The target is a JAB domain-containing protein from Bradymonadales.

Target sequence: MSASSKTIDARWTPALLNELTRWVSRAYPEEGCGLILQGEGDAWRFHGCENVADKYHRLDPEQYPRTARDFYMIDPMEFVRADERGEALAVIVHSHPDVGDYFSAEDIAAATFPRDSDDEPLEPIYPDTDYLVVSVRKGKADGATLFRFDEERGEFASVKRFTEQELTGSAAPVA

Starting binder sequence: RERLDEQLEELAEILKENQVEDADELVEVLRDAIEDGNDSLVRGLLGSLMQYYPDEIYDFFVRIIRQ

Co-folded model of the target and the binder:
Amino acid sequence: MSASSKTIDARWTPALLNELTRWVSRAYPEEGCGLILQGEGDAWRFHGCENVADKYHRLDPEQYPRTARDFYMIDPMEFVRADERGEALAVIVHSHPDVGDYFSAEDIAAATFPRDSDDEPLEPIYPDTDYLVVSVRKGKADGATLFRFDEERGEFASVKRFTEQELTGSAAPVA
Amino acid sequence: RERLDEQLEELAEILKENQVEDADELVEVLRDAIEDGNDSLVRGLLGSLMQYYPDEIYDFFVRIIRQ
């Protein structure tokens, strides 16, 4: 385990967490999504993205059978525009309505290049990018887990879980 | 290169056939990224597109990225 896996980046500020949480919670009961982008001075900002799954599902439901209720699609132009602004992709954010903040087989498949078989090593599409999955239940975020590709193990691993209090800035009952 | 141009035209046709918005612009940006050695953007665009068309984009990825 590297020292970085035990130390959370200071750029995970309460303001950033509140902003991303509000964005993805608003999408409930659909999956919300967005990007944390690193710009000048290594500053992070959250950019909320439209989940375009329903748009493509309406255009051709045979080609695009999934909807925004259980799938998210980010317009590839979002990545182009970030690059044009000189911003690097730090984190991809999405939410799971009513199923928890785990990193599913489908999430892993979306984060990696296709393989000829399940026996081949996983190759992350974005080797320096983490994934934040936010659990939204009944329209309220109740936790989020940050996943990072562990090159030594060849798999994504949980490196931090944010509590509801950390996501919303609400004080947890101390009593 | 002429080979790269042919492969990118094929990709553009795949994206248009599947009604991907901004297909010509995405392909042009991909061309520029490849020529500039912007590997992060190349991987990002191809990876994003593979969520939509894994078989077709994977064949392109192998020919261009894994060569």
């Amino acid at each position: 385990m590297s020292a970085s896996s035990k130390t959370i980046d200071a750029r995970w500020t309460p303001a950033l967490l509140n902003e991303l949480t509000r964005w993805v919670s608003r999408a409930y009961p659909e999956e919300g999504c967005g990007l944390i982008l690193q710009g000048e001075g290594d500053a992070w900002r959250f950019h909320g993205c439209e989940n375009v799954a329903d748009k493509y599902h309406r255009l051709d439901p045979e080609q695009y059978p999934r909807t925004a209720r259980d799938f998210y699609m980010i317009d590839p132009m979002e990545f182009v525009r970030a690059d044009e602004r000189g911003e690097a992709l730090a984190v991809i954010v999405h939410s799971h309505p009513d199923v928890g903040d785990y990193f599913s087989a489908e999430d892993i498949a979306a984060a990696t290049f296709p393989r000829d078989s399940d026996d081949e090593p996983l190759e992350p599409i974005y080797p320096d990018t983490d994934y934040l999955v936010v659990s939204v239940r009944k329209g309220k975020a109740d936790g989020a887990t940050l996943f990072r590709f562990d090159e030594e193990r060849g798999e994504f691993a949980s490196v931090k879980r944010f509590t509801e209090q950390e996501l919303t800035g609400s004080a947890a009952p101390v009593a | 290169r002429e080979r790269l141009d042919e492969q990118l035209e094929e990709l553009a046709e795949i994206l248009k056939e599947n009604q991907v918005e901004d297909a010509d612009e995405l392909v042009e940006v991909l061309r520029d990224a490849i020529e500039d050695g912007n590997d992060s953007l190349v991987r990002g665009l191809l990876g994003s597109l593979m969520q939509y068309y894994p078989d077709e984009i994977y064949d392109f990825f192998v020919r261009i990225i894994r060569q």

All structures and outcomes here come from computation, and none has been measured in an assay.

## Trial 1: R43M/L45E

According to the structural model, R43M/L45E greatly decreases binding relative to the starting design, which remains the template. In helix 3 of the template, R43 forms a salt bridge with the target's E123, hydrogen-bonds to its backbone at P124 and I125, and rests on its F113. L45 lies against the target's V80. Methionine cannot replace arginine's polar bonds, and glutamate brings charge to a nonpolar contact. Either could be responsible, but the variant cannot be placed reliably enough to show its contacts.

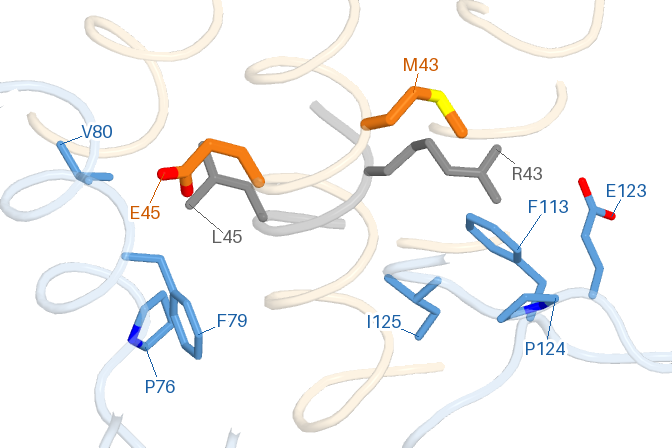
R43M/L45E near the target's V80, F113 and E123, with old side chains in gray, new ones in orange and target residues in blue. In every panel, a dashed line is a polar contact in that particular model; the text goes by what most predictions agree on, which may be fewer bonds.

## Trial 2: N18W/Y58L

The complex with the N18W/Y58L variant is predicted to be about as tight as the template's, and the edits are not kept. In helix 1, tryptophan trades N18's backbone hydrogen bond with the target's Y64 for packing against its Q63. In helix 4, leucine gives up Y58's contact with the target's P114 and hydrogen bond to its D116. These interactions may matter little, or gain and loss may cancel.

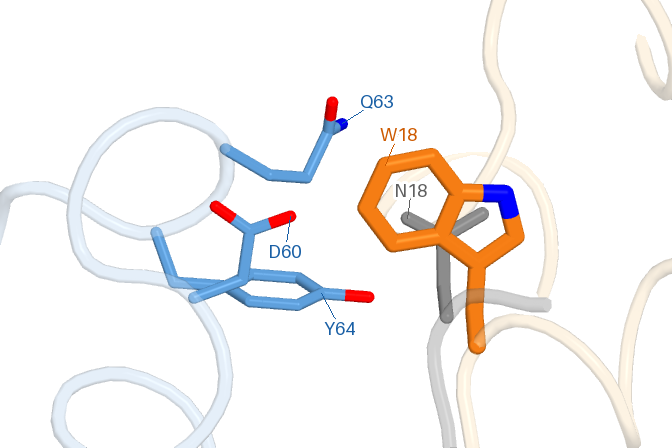
N18W beside the target's D60, Q63 and Y64.

## Trial 3: L41S/P54W

The L41S/P54W variant is predicted to bind less avidly than the template, and is dropped. Replacing P54 in helix 4 with tryptophan creates packing against the target's Q63 and Y64 and a hydrogen bond to the latter. In helix 3, however, the short serine hardly reaches the target's D83, where L41 rests, and the binder's L45 leaves the target's V80. A looser helix 3 may outweigh the added contacts.

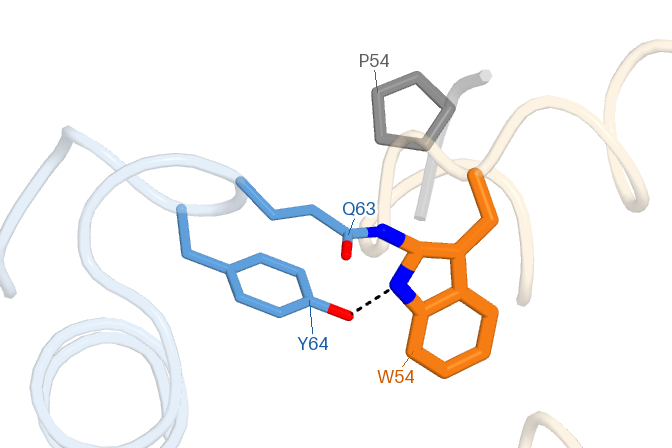
P54W with the target's Q63 and Y64, the old binder superimposed on the new pose.

## Trial 4: G44M/Y52L

In the model, G44M/Y52L leaves binding essentially unaffected, so the template stands. Both sites are in helix 3. Methionine keeps G44's backbone hydrogen bond to the target's Y126 and adds packing on its F79, L89 and Y126, showing room for a side chain here. Y52 contacts the target's M73 and P76 and bonds to its I74 backbone. Leucine retains only M73 of these, while picking up the target's Y56. The two edits may offset each other.

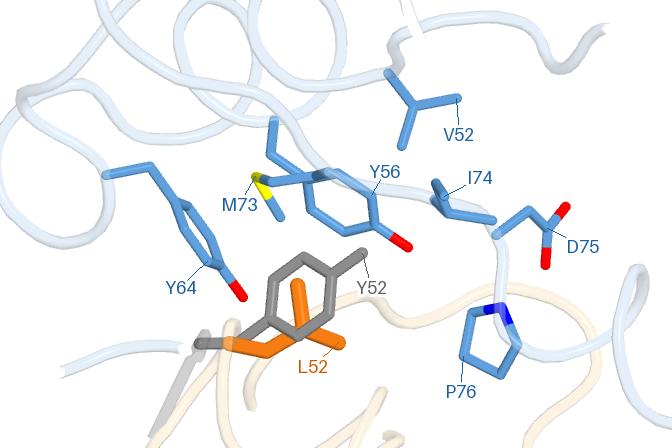
Y52L among the target's Y56, M73, I74 and P76.

## Trial 5: E25D/L26K

The E25D/L26K complex is predicted to be less tight than the template's, and the edits are discarded. In helix 2, the shorter aspartate loses E25's contact with the target's M77, as does the binder's nearby D22. Lysine preserves L26's packing on the target's P76 and M77 and adds a salt bridge to its D75. That bridge apparently fails to make up for poorer coverage of M77, or for placing charge beside nonpolar residues.

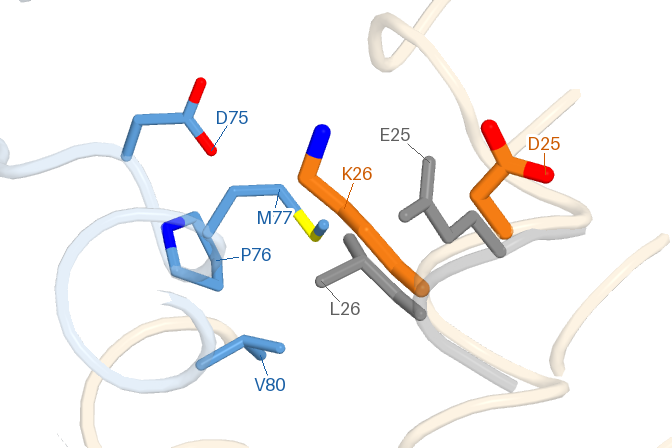
E25D/L26K facing the target's D75, P76, M77 and V80.

## Trial 6: E25W/F61A

The E25W/F61A variant is expected to bind far less avidly than the template, which is retained. Tryptophan covers the target's M77 and V80 and removes E25's negative charge from beside its E84, both seemingly helpful. But alanine in helix 4 only grazes the target's F113, against which F61 packs, and the binder's E21 loses its salt bridge to the target's K55. Loss of the aromatic contact is a plausible cause, though it is not tested alone.

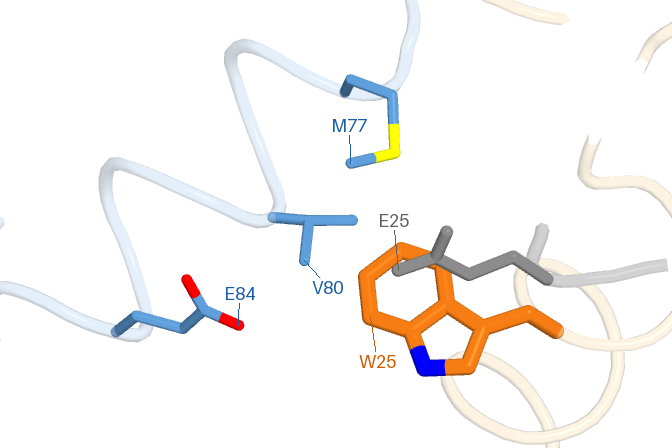
E25W near the target's M77, V80 and E84.

## Trial 7: Q19Y/L49P

The structural model has Q19Y/L49P decreasing binding, and the pair is set aside. In the loop after helix 1, tyrosine turns Q19's glancing contact into packing on the target's L59 and D60. Proline loses L49's contact with the target's P76 and, lacking a backbone NH, may distort helix 3. Consistent with that, the binder's L45 leaves the target's V80, and Y52 no longer bonds to the target's I74 backbone.

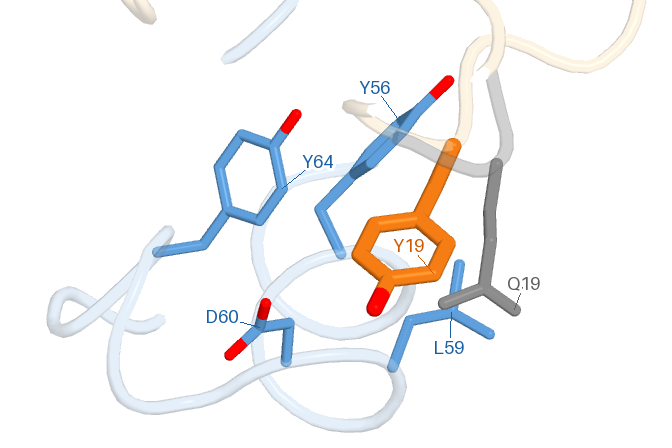
Q19Y beside the target's Y56, L59 and D60.

## Trial 8: M50A/Y52M

The M50A/Y52M complex is predicted to hold less tightly, so the template is unchanged. In helix 3, M50 lies against the target's F113 and P114, whereas alanine only brushes P114. Methionine at 52 packs on the target's Y56, M73 and P76, exchanging the bond to its I74 for a backbone bond to its Y64. Since position 52 stays well engaged, the lost nonpolar packing at 50 seems the likelier cost.

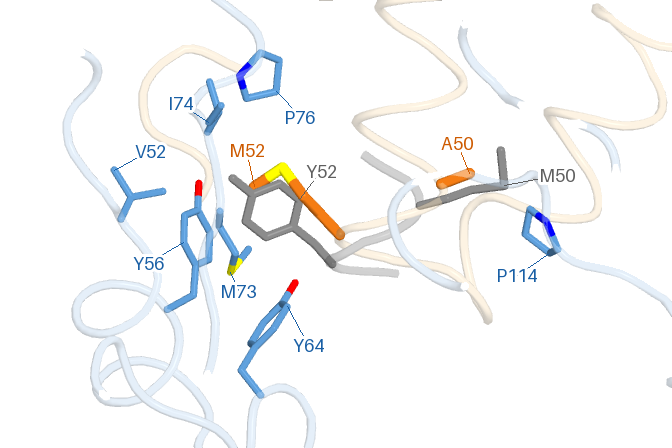
M50A/Y52M with the target's Y56, M73, P76 and P114.

## Trial 9: S40N/S48G

The S40N/S48G variant is predicted to bind more avidly than the template, and becomes the new template. Both sites are in helix 3, and neither residue at 40 contacts the target steadily. Glycine gives up S48's packing on the target's F79 but forms a backbone hydrogen bond to its Y126. The binder's R43, M50 and Q51 gain contacts with the target's P127, I125 and M73, respectively, while some others lapse, including Y52's bond to the target's I74. Removing a side chain may let the helix sit closer, although S40N could also contribute.

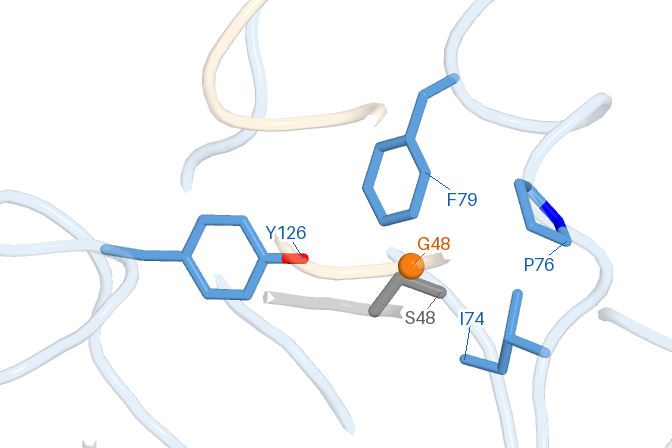
S48G near the target's P76, F79 and Y126.

## Trial 10: G44S/Y53P

According to the model, G44S/Y53P increases binding, and both edits enter the template. In the previous template, G44 only skims the target's F79 and Y126. Serine packs on F79 and makes a backbone hydrogen bond to Y126. In the loop after helix 3, Y53 has only a faint contact with the target's Q63, while proline rests against its Y64. Each edit firms up a marginal contact, so either or both may account for the gain.

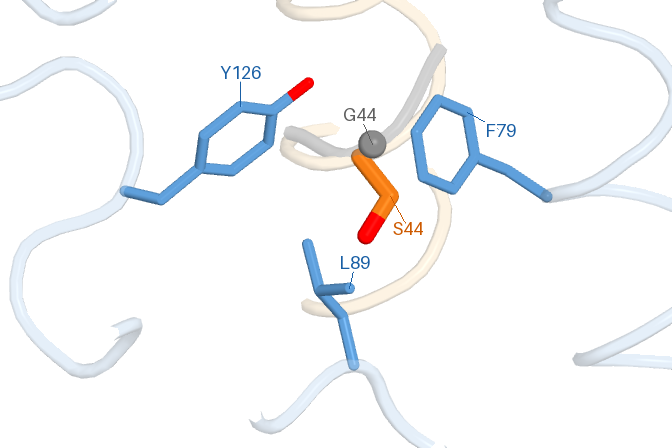
G44S beside the target's F79, L89 and Y126.

## Trial 11: L45E/R66A

The L45E/R66A complex is predicted to be much less tight than the template's, and neither edit is kept. L45 now packs on the target's P76, while glutamate makes only fleeting contact with its P76, F79 and V80. Alanine in helix 4 removes R66's salt bridge to the target's E123. As in trial 1, a carboxylate at this nonpolar patch is suspect, but again a bridge to E123 goes with it.

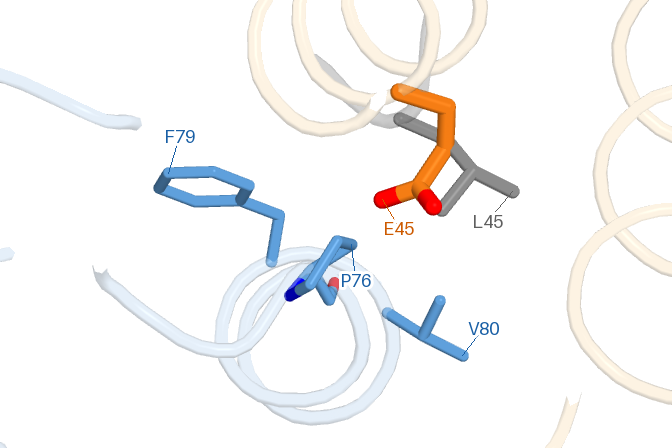
L45E facing the target's P76, F79 and V80.

## Trial 12: L26W/Q51I

The L26W/Q51I variant is expected to bind far less avidly, and the template stays. L26 fits against the target's P76 and M77, where tryptophan may be too bulky. Q51, in helix 3, packs on the target's M73 and hydrogen-bonds to its I74 backbone, which an isoleucine side chain cannot do. With no dependable pose for the variant, both explanations remain tentative.

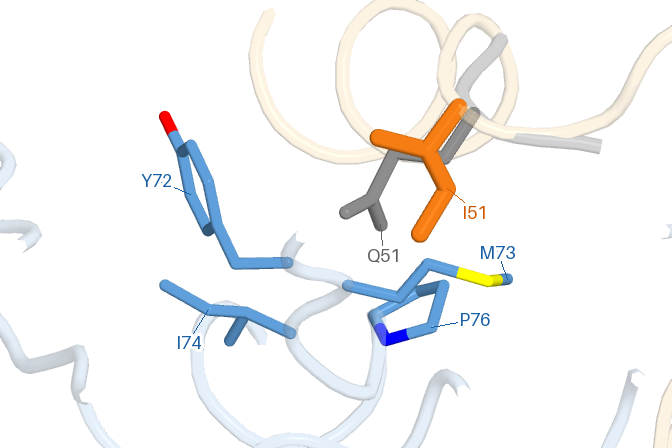
Q51I near the target's Y72, M73 and I74.

## Trial 13: V29L/L45N

In the structural model, V29L/L45N sharply decreases binding, and the pair is dropped. V29 in helix 2 meets the target's V80, and L45 meets its P76. The variant's placement is too uncertain to read contacts from. Leucine may crowd position 29, but the result also fits the L45E trials: even an uncharged polar residue seems a poor match for this nonpolar surface.

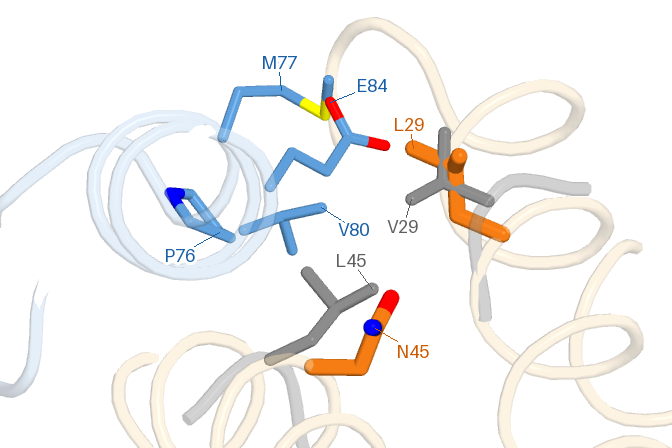
V29L/L45N with the target's P76, M77 and V80.

## Trial 14: V20K/R66E

The V20K/R66E complex is computed to be less tight than the template's, and is not carried forward. The loop residue V20 has only slight contact with the target's Y56 and Y64, whereas lysine forms a salt bridge with its D75 and packs on its P76. However, the binder's E21 loses its backbone bond to the target's Y56, and D22 leaves the target's M77. Glutamate at 66 also forfeits the bridge to the target's E123. Together these losses probably outweigh the new ion pair.

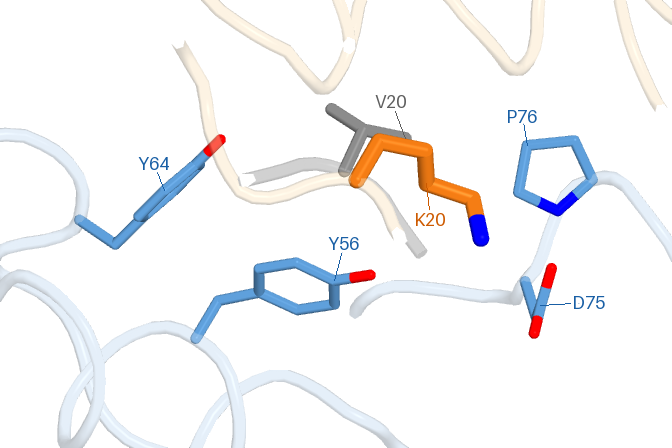
V20K among the target's Y56, Y64, D75 and P76.

## Trial 15: Y52R/F61T

The Y52R/F61T variant is expected to bind much less avidly, leaving the template in place. Arginine keeps Y52's packing on the target's Y56, M73 and P76, but loses its Y64 contact and the hydrogen bond to Y56. Threonine loses F61's contact with the target's F113. The binder's Q51 and R66 also lose their bonds to the target's I74 and E123. The echo of trial 6 points to F61, though charge at 52 may add to the cost.

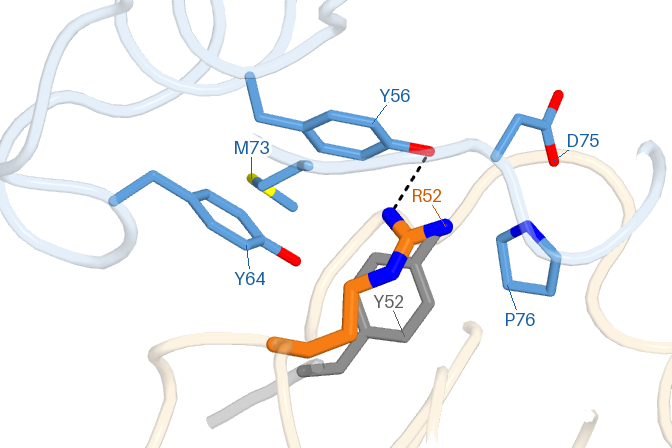
Y52R among the target's Y56, Y64, M73 and P76.

## Trial 16: Q19N/E25Q

According to the model, Q19N/E25Q leaves binding about the same, and the edits are not adopted. Asparagine, like Q19, only brushes the target's Y56 and L59. Glutamine keeps E25's packing on the target's M77, suggesting that this contact needs the side chain's length more than its charge.

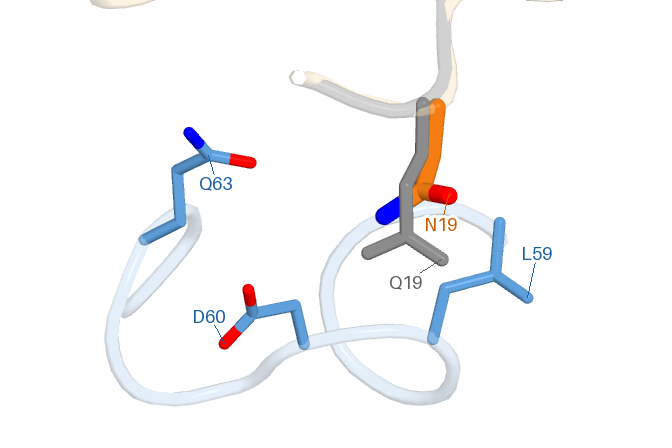
Q19N near the target's L59, D60 and Q63.

## Trial 17: N18S/P53F

The N18S/P53F complex is predicted to be tighter than the template's, and this variant becomes the template. Serine loses N18's hydrogen bond to the target's Q63 but keeps the backbone bond to its Y64. Phenylalanine, like P53, packs on the target's Y64, and may benefit from its broader ring. Nearby, Q51 gains a hydrogen bond to the target's Y72 backbone, and Y52 regains one to the target's I74 backbone while leaving Y64. The edits' separate contributions are unknown.

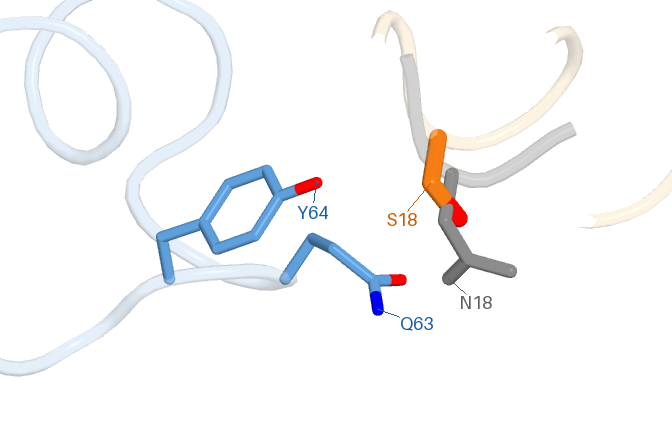
N18S beside the target's Q63 and Y64.

## What the target wants

The best design carries N18S/S40N/G44S/S48G/Y53F. It is predicted to bind far better than the starting design, with a confidently modelled interface.

Final binder sequence: RERLDEQLEELAEILKESQVEDADELVEVLRDAIEDGNDNLVRSLLGGLMQYFPDEIYDFFVRIIRQ

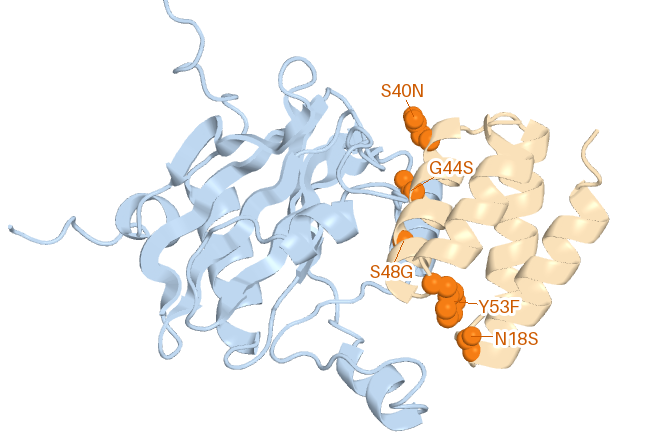
The whole final complex, with the target in pale blue, the binder in pale orange and side chains that differ from the start as orange spheres.

Because every trial pairs two edits, the preferences at single positions are inferences. The predictions favor nonpolar coverage of the target's P76, M77 and V80 by the binder's L26, V29, L45 and L49. They also favor large hydrophobic side chains, M50 and F61, against the target's F113. Every variant that replaces L45 or F61 fares far worse.

Helix 3 carries much of the interface. The favored designs have serine at 44 and glycine at 48, both bonding through their backbones to the target's Y126, although 44 also accommodates methionine. Q51 and Y52 supply hydrogen bonds to the target's backbone at Y72 and I74, and phenylalanine at 53 suits its Y64. Among charged residues, the predictions favor keeping R43 by the target's I125 backbone, R66 paired with its E123 and E21 paired with its K55.

The models argue against polar residues at 45, small ones at 50 or 61, proline at 49, and lysine or tryptophan at 26. Extra contacts at the edges, including salt bridges to the target's D75, bring no predicted gain when established packing is lost alongside them.